# Sequence changes in a nanobody against a Campylobacter DnaJ domain-containing protein

The target was a DnaJ domain-containing protein from Campylobacter.

Target sequence: KLRYEQIYDFNQKNKQENHQKQENKEFKITLEQAYEILQCQINDDFETIKKNYRKLAKEYHYDSLNSKEIPPKLLKIAQEMMRKINLAYEIIKQARGI

Starting nanobody sequence: EVQLVESGGGVVQPGGSLRLSCVASRIPISNRIMAWYRQTPGNQRDWLATIFLFDVISYADSVKGRFTVSRDNAKNTVYLQMNSLRPEDTALYYCRDLKDDYWGQGTLVTVSS

Here is the predicted structure of the unmutated complex.
Amino acid sequence: KLRYEQIYDFNQKNKQENHQKQENKEFKITLEQAYEILQCQINDDFETIKKNYRKLAKEYHYDSLNSKEIPPKLLKIAQEMMRKINLAYEIIKQARGI
Amino acid sequence: EVQLVESGGGVVQPGGSLRLSCVASRIPISNRIMAWYRQTPGNQRDWLATIFLFDVISYADSVKGRFTVSRDNAKNTVYLQMNSLRPEDTALYYCRDLKDDYWGQGTLVTVSS
């Protein structure tokens, strides 16, 4: 039988590993990656983060791209980036208790 | 006022290389979708490549493997590295900001023996 210390250490590693696996499996983004996606610093005030989010969301919004001389395959790429941008914003809001 | 200015065009032999630059003013390019197009007389503009946030890049099949896009945010510049050039690459090359639909004036590339 495993000792409590071995079980405890194993559970802590599994929690960290499961967190990373869940994020990868669900196409989740870490908090550090969320700041990188929004081109923000960890210590930026939230108003700056919101402004950057809004700029990026407008850049990648489907309606902004649909009416231009743009090959259809680019719309799929833009949509996936919009998903990442939205997820990054939600992750930062959650981390800051908003 | 916002401007995109292409440069680096010229005359090269088949198989040669050129690097085009697109310098943007009054807008930072770091979070913008930027693209390269080209046009021959009497034809519509052909899309060549697009660079997205995180330096994700998509290329047209006709240039994939020969052309490379990059950007330098500090210089507010997008580059088009063109290798293994062919006579059919002769065209006026344009840089474009997709969000606000700004275009440069173009830079001429001529590939000729």

Nothing here was measured experimentally: all structures and binding effects are computational predictions.

## 1. F52W

With F52W in the binder's CDR2, the predicted interaction was severely undermined. The original Phe52 nestled among the target's helical residues Tyr60, Leu74, Ile77, Ala78 and Met81. The tryptophan variant could not be placed on the target with confidence, perhaps because its double ring was too bulky for this hydrophobic pocket. The starting design remained the template for further substitutions.

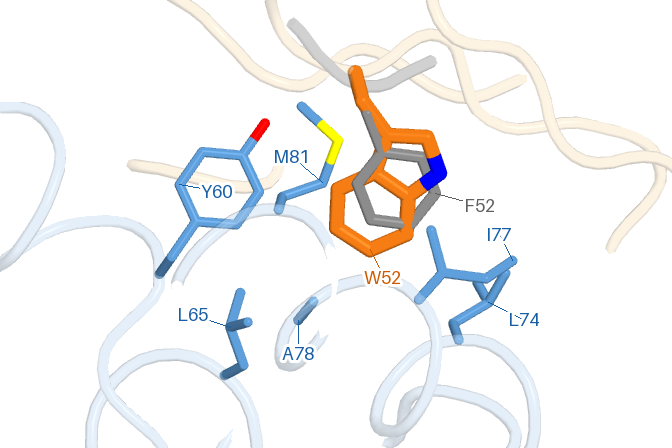
F52W near target Tyr60, Leu74 and Met81, with the old side chain in gray, the new one in orange and target residues in blue. Here and below, any dashes link polar atoms that lie close in one sampled model; a bond that most other predictions lack is treated as absent in the text.

## 2. F52R/K99R

Against the target, the F52R/K99R variant was predicted to perform far worse than the template. No reliable binding arrangement emerged. In the template, CDR3's Lys99 lay against target Lys58 and Glu59, while Phe52 filled the hydrophobic pocket. Putting a charge in that pocket seems the likelier problem, although the two substitutions were not separated.

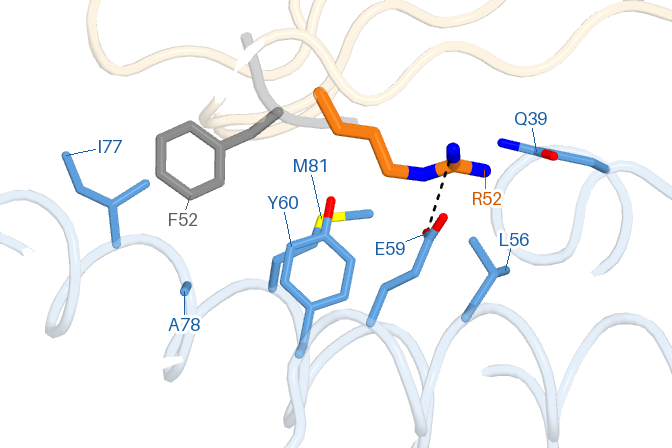
F52R with target residues including Tyr60, Ile77, Ala78 and Met81.

## 3. L98I

Changing CDR3 by L98I tightened the binder's predicted hold. Leu98 had touched target Ile70 and made a backbone hydrogen bond to target Lys68. Ile98 lost that bond but rested against both loop residues, suggesting that its branching suited the loop's shape. This variant became the template.

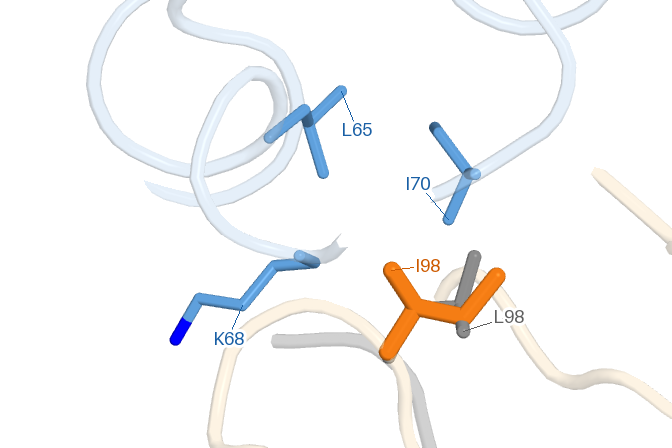
L98I beside target Leu65, Lys68 and Ile70.

## 4. F52M

The verdict on F52M was that predicted binding worsened. Methionine kept phenylalanine's contacts with target Tyr60, Leu74 and Ile77, and traded Met81 for Ala78. Target Met81 also lost touch with binder Val56 and met binder Leu53 instead. Since the pocket was still occupied by a hydrophobic side chain, phenylalanine's flat, rigid shape probably mattered too.

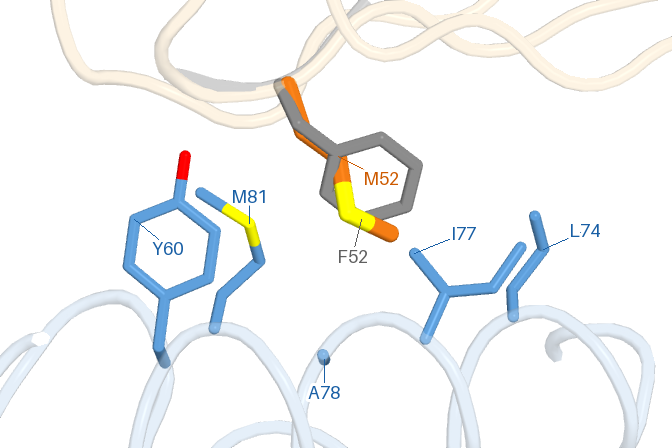
F52M among target Tyr60, Leu74, Ile77, Ala78 and Met81.

## 5. I33R/K99Y

The pairing of I33R/K99Y with the target was computed to be strongly unfavorable. In CDR1, Arg33 gained a salt bridge to target Glu59 and a hydrogen bond to target Ser64, but gave up isoleucine's contact with target Leu65. Binder Tyr99 reached Ser64 too, while losing the backbone hydrogen bond to target Lys68. The new polar bonds may not have repaid the cost of stripping water from arginine, though either substitution could have been responsible.

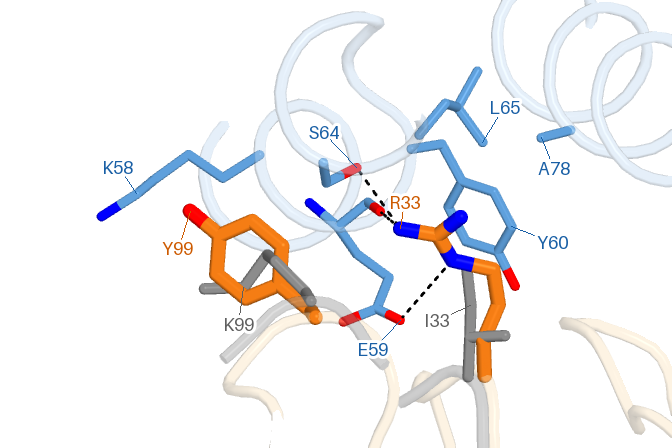
I33R/K99Y near target Lys58, Glu59, Tyr60, Ser64 and Leu65.

## 6. R32W

Due to R32W in CDR1, the modelled interaction was undermined. Arg32 had lain against target Glu59, whereas Trp32 found no stable partner. A new contact between binder Phe54 and target Met81 did not make up the difference. A flexible polar side chain probably suits the acidic Glu59 better than a large aromatic one.

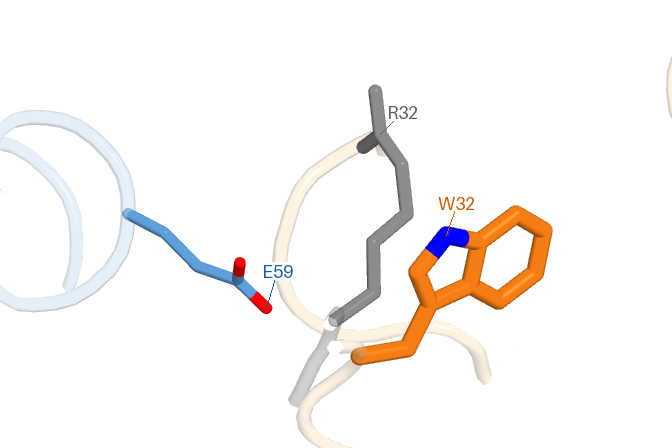
R32W alongside target Glu59.

## 7. N31F/R32Q

The N31F/R32Q variant was predicted to outperform the template. Where binder Asn31 had touched only target Lys55, Phe31 spread across Gln39, Asn52, Lys55 and Leu56. Binder Gln32 stayed against target Glu59 and added a hydrogen bond to it, and neighboring binder Ser30 formed hydrogen bonds with target Gln39.

An aromatic ring can cover both a leucine and the hydrocarbon stem of a lysine, which may have helped, as may the new bonds. Both substitutions were carried forward.

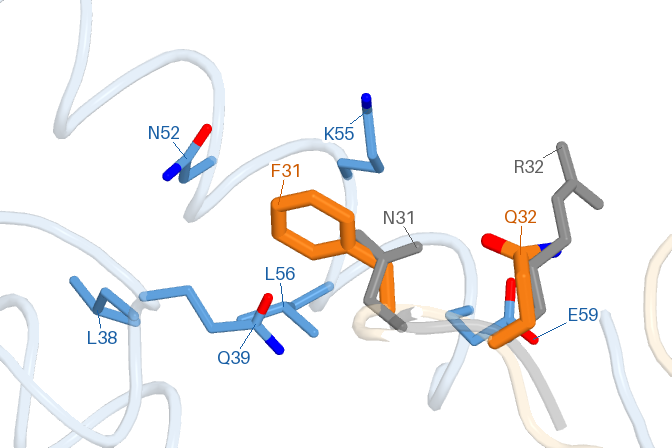
N31F/R32Q with target Gln39, Asn52, Lys55, Leu56 and Glu59.

## 8. F31Y/V56M

With the change to F31Y/V56M, the binder's expected hold became much looser. Tyr31 covered the same patch as phenylalanine and hydrogen-bonded to target Asn52. In CDR2, Met56 touched target Ile77 in place of valine's partner, Met81. Farther away, binder Ile98 and Asp101 both lost contact with target Lys68. Those losses, or the cost of partly burying a hydroxyl, could explain the drop, but neither substitution was tested alone.

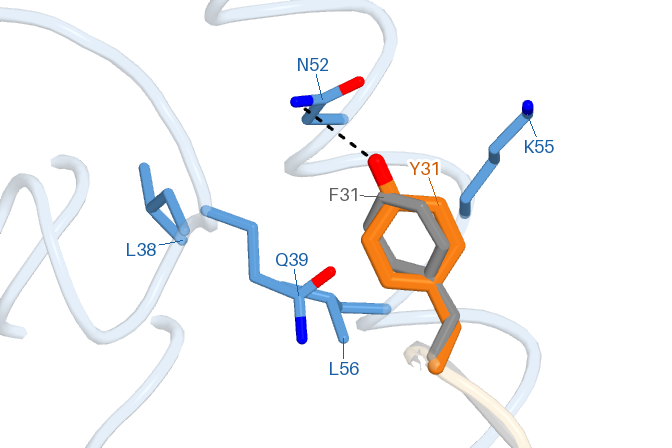
F31Y near target Gln39, Asn52, Lys55 and Leu56.

## 9. F54N/D55G

For F54N/D55G in CDR2, predicted binding worsened sharply. Binder Phe54 had leaned on target Ile37, while Asn54 only grazed Glu36, Ile37 and Gln39, and binder Val56 lost target Met81. Binder position 55 had no lasting target contact before or after. Losing hydrophobic surface is a plausible cause, although glycine might also have made the loop too flexible.

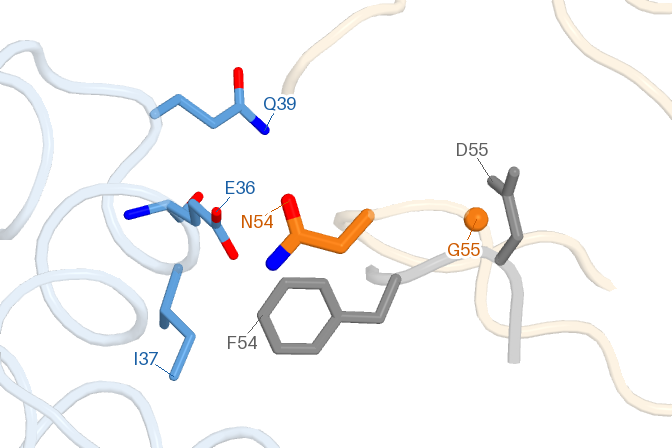
F54N/D55G with target Glu36, Ile37 and Gln39.

## 10. Q32K/K99T

For this target, Q32K/K99T was predicted to be favorable. Binder Lys32 replaced glutamine's hydrogen bond to target Glu59 with a salt bridge. Binder Thr99 left target Lys58, hydrogen-bonded to Glu59 and picked up Leu65, while keeping the Ser64 contact and the backbone bond to Lys68.

In effect, a positive charge moved away from the target's Lys58 to a position where it paired with Glu59, a reasonable explanation for the joint gain. This variant became the template.

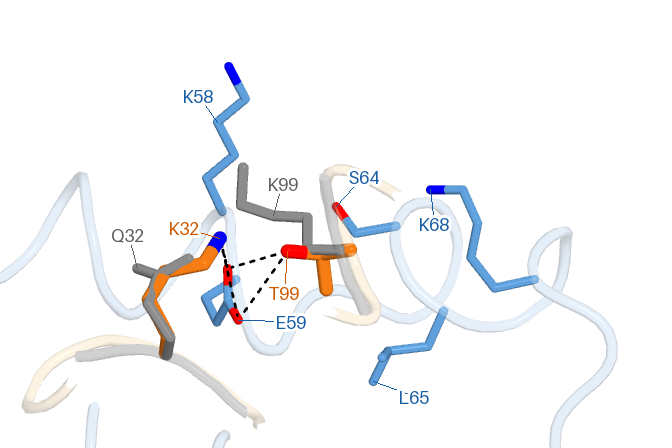
Q32K/K99T around target Lys58, Glu59, Ser64, Leu65 and Lys68.

## 11. F31V

F31V weakened the predicted interaction. The binder's smaller valine retained target Leu56 but no longer reached Gln39, Asn52 or Lys55. Made alone, this substitution supported a role for Phe31 itself, probably through the breadth of its ring.

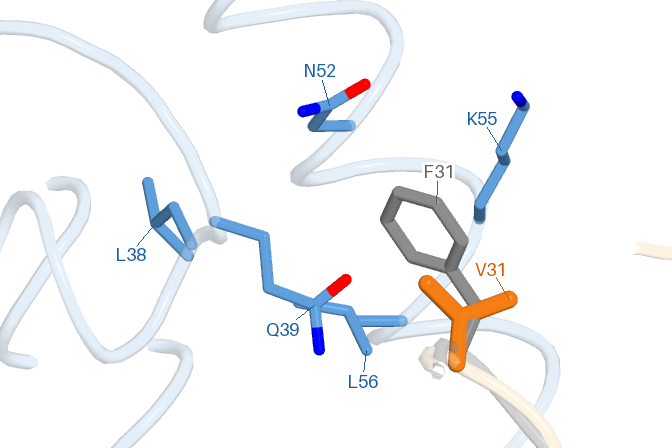
F31V beside target Gln39, Asn52, Lys55 and Leu56.

## 12. I33L/F52H

Against the target, I33L/F52H fared far worse than the template in the predictions. Binder Leu33 kept isoleucine's partners, but His52 lost target Tyr60 and Ala78, retaining only Leu74 and Ile77. The binder's CDR3 also lost contacts with target Ser64, Leu65 and Ile70. A smaller, more polar ring in the pocket would fit the earlier setbacks at position 52, though leucine may have contributed.

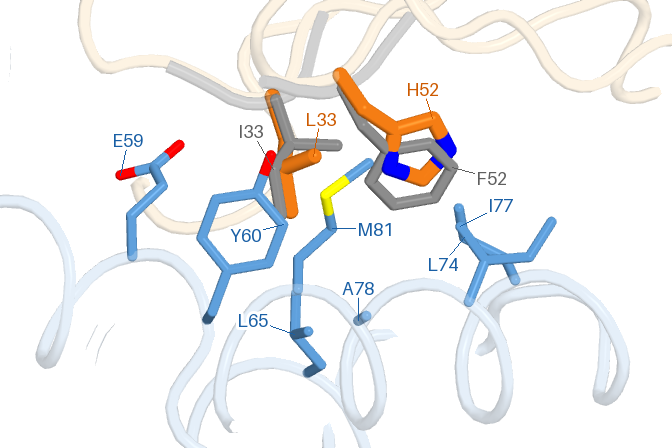
I33L/F52H among target Glu59, Tyr60, Leu74, Ile77 and Ala78.

## 13. T50L/V56Y

Changing CDR2 by T50L/V56Y loosened the modelled hold. Both binder side chains reached farther: Leu50 added target Ile70 to Leu74, and Tyr56 added target Tyr4 and Ile77 to Met81. Binder Phe54 also engaged target Arg3 and Tyr4. However, binder Trp47 and Tyr59 both let go of target Lys73. The extra bulk may have shifted the nanobody into a poorer fit despite the added contacts.

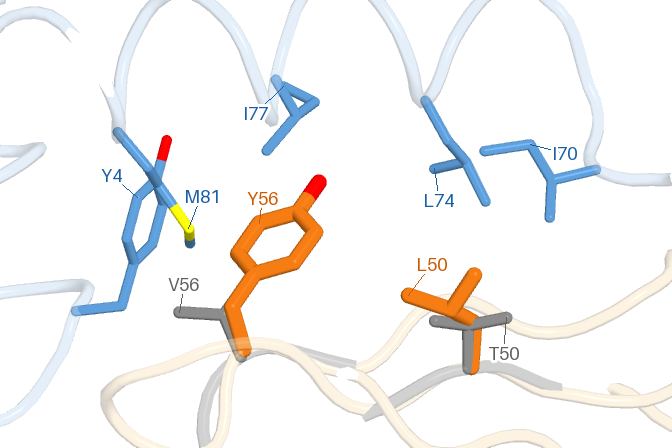
T50L/V56Y near target Tyr4, Ile70, Leu74, Ile77 and Met81, with the old binder superimposed on the new pose.

## 14. I33V/T99E

The computed verdict on I33V/T99E was much weaker binding. Neither new binder residue reached target Leu65, which both predecessors had touched. Glu99 formed a salt bridge with target Lys58, but lost the hydrogen bonds to target Glu59 and Lys68 and brought its negative charge close to Glu59. Repulsion and the loss of Leu65 may both have counted.

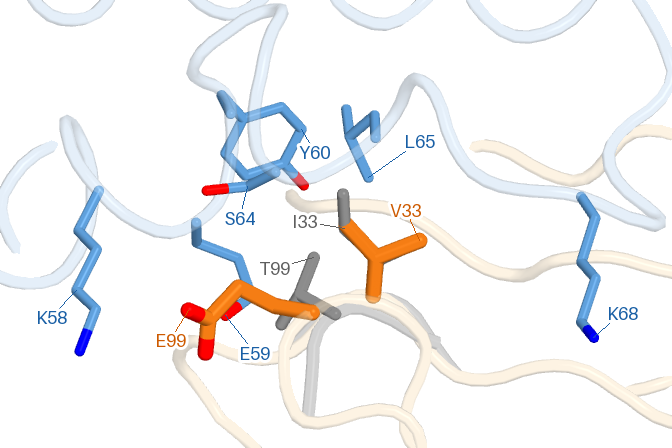
I33V/T99E with target Lys58, Glu59, Leu65 and Lys68.

## 15. T99R

T99R was predicted to be unfavorable for this target. Binder Arg99 kept the backbone bond to target Lys68 and gained a bond to the backbone of target Lys58, but sat near that lysine's positive charge. Threonine's hydrogen bond to target Glu59 and its contacts with Ser64 and Leu65 disappeared. With opposite target charges side by side, this site seems to suit a small, neutral hydrogen bond donor.

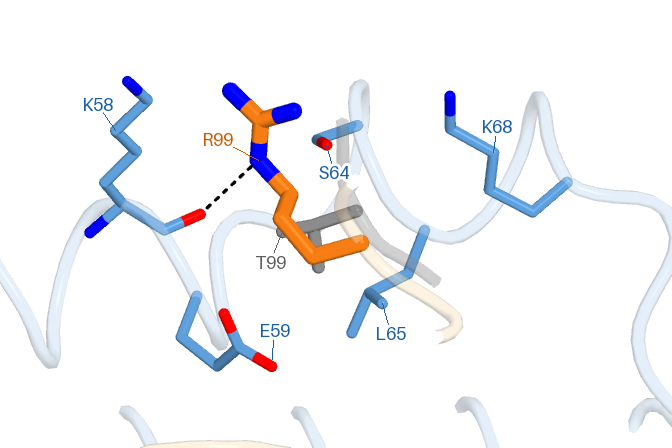
T99R near target Lys58, Glu59, Ser64, Leu65 and Lys68.

## 16. Y59F

Y59F in CDR2 left the predicted interaction essentially undisturbed. Binder Tyr59 bonded to target Lys73 through its backbone, and Phe59 did the same, so the hydroxyl was apparently dispensable there. The template was kept, with Tyr59.

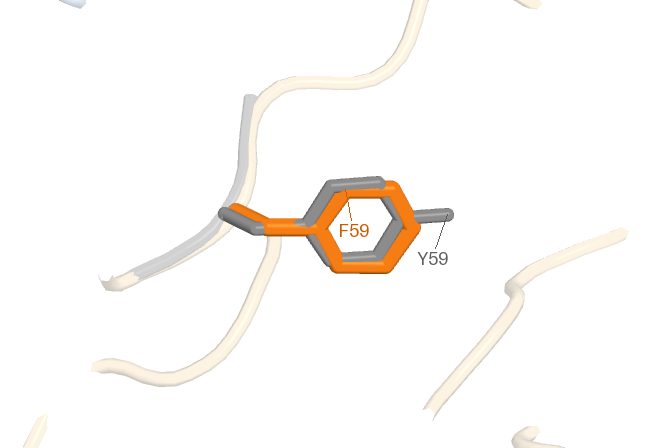
Y59F, with no target residue close enough to be drawn.

## The resulting design

The best design was variant 10, which carried N31F/R32K/L98I/K99T relative to the starting nanobody and was predicted to bind far better than it.

Final sequence: EVQLVESGGGVVQPGGSLRLSCVASRIPISFKIMAWYRQTPGNQRDWLATIFLFDVISYADSVKGRFTVSRDNAKNTVYLQMNSLRPEDTALYYCRDITDDYWGQGTLVTVSS

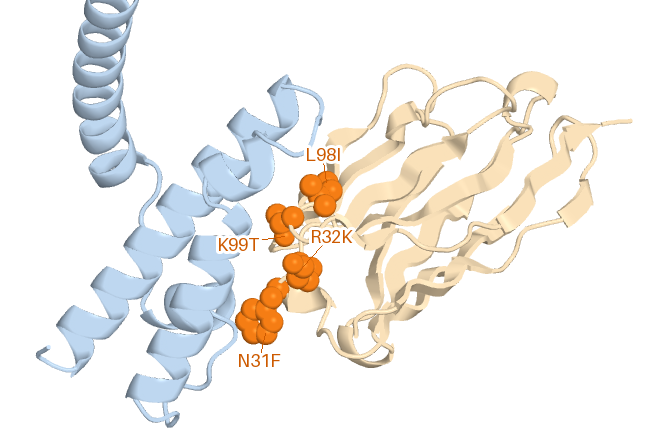
The whole final complex, with the target in pale blue, the binder in pale orange and side chains that differ from the start as orange spheres.

## What this target wants from a binder

The predictions favor a hydrophobic center built on binder Phe52, seated among target Tyr60, Leu74, Ile77 and Ala78. Every variant that replaced it did worse. They also favor keeping the surrounding binder residues Ile33, Thr50, Phe54 and Val56, although these were only changed in paired substitutions.

In the binder's CDR1, the preference is for a broad nonpolar ring at position 31, covering target Gln39, Asn52, Lys55 and Leu56, and a flexible polar residue such as lysine at 32, facing target Glu59. In CDR3, it is for isoleucine at 98, against target Lys68 and Ile70, and a small, neutral threonine at 99, bonding to Glu59 while touching Leu65.

The predictions argue against bulkier, more flexible or polar replacements at binder position 52, valine at 31, tryptophan at 32 and long charged side chains at 99. They also caution against trading an existing fit for new bonds: several variants gained a salt bridge or hydrogen bond and were still predicted to bind far worse.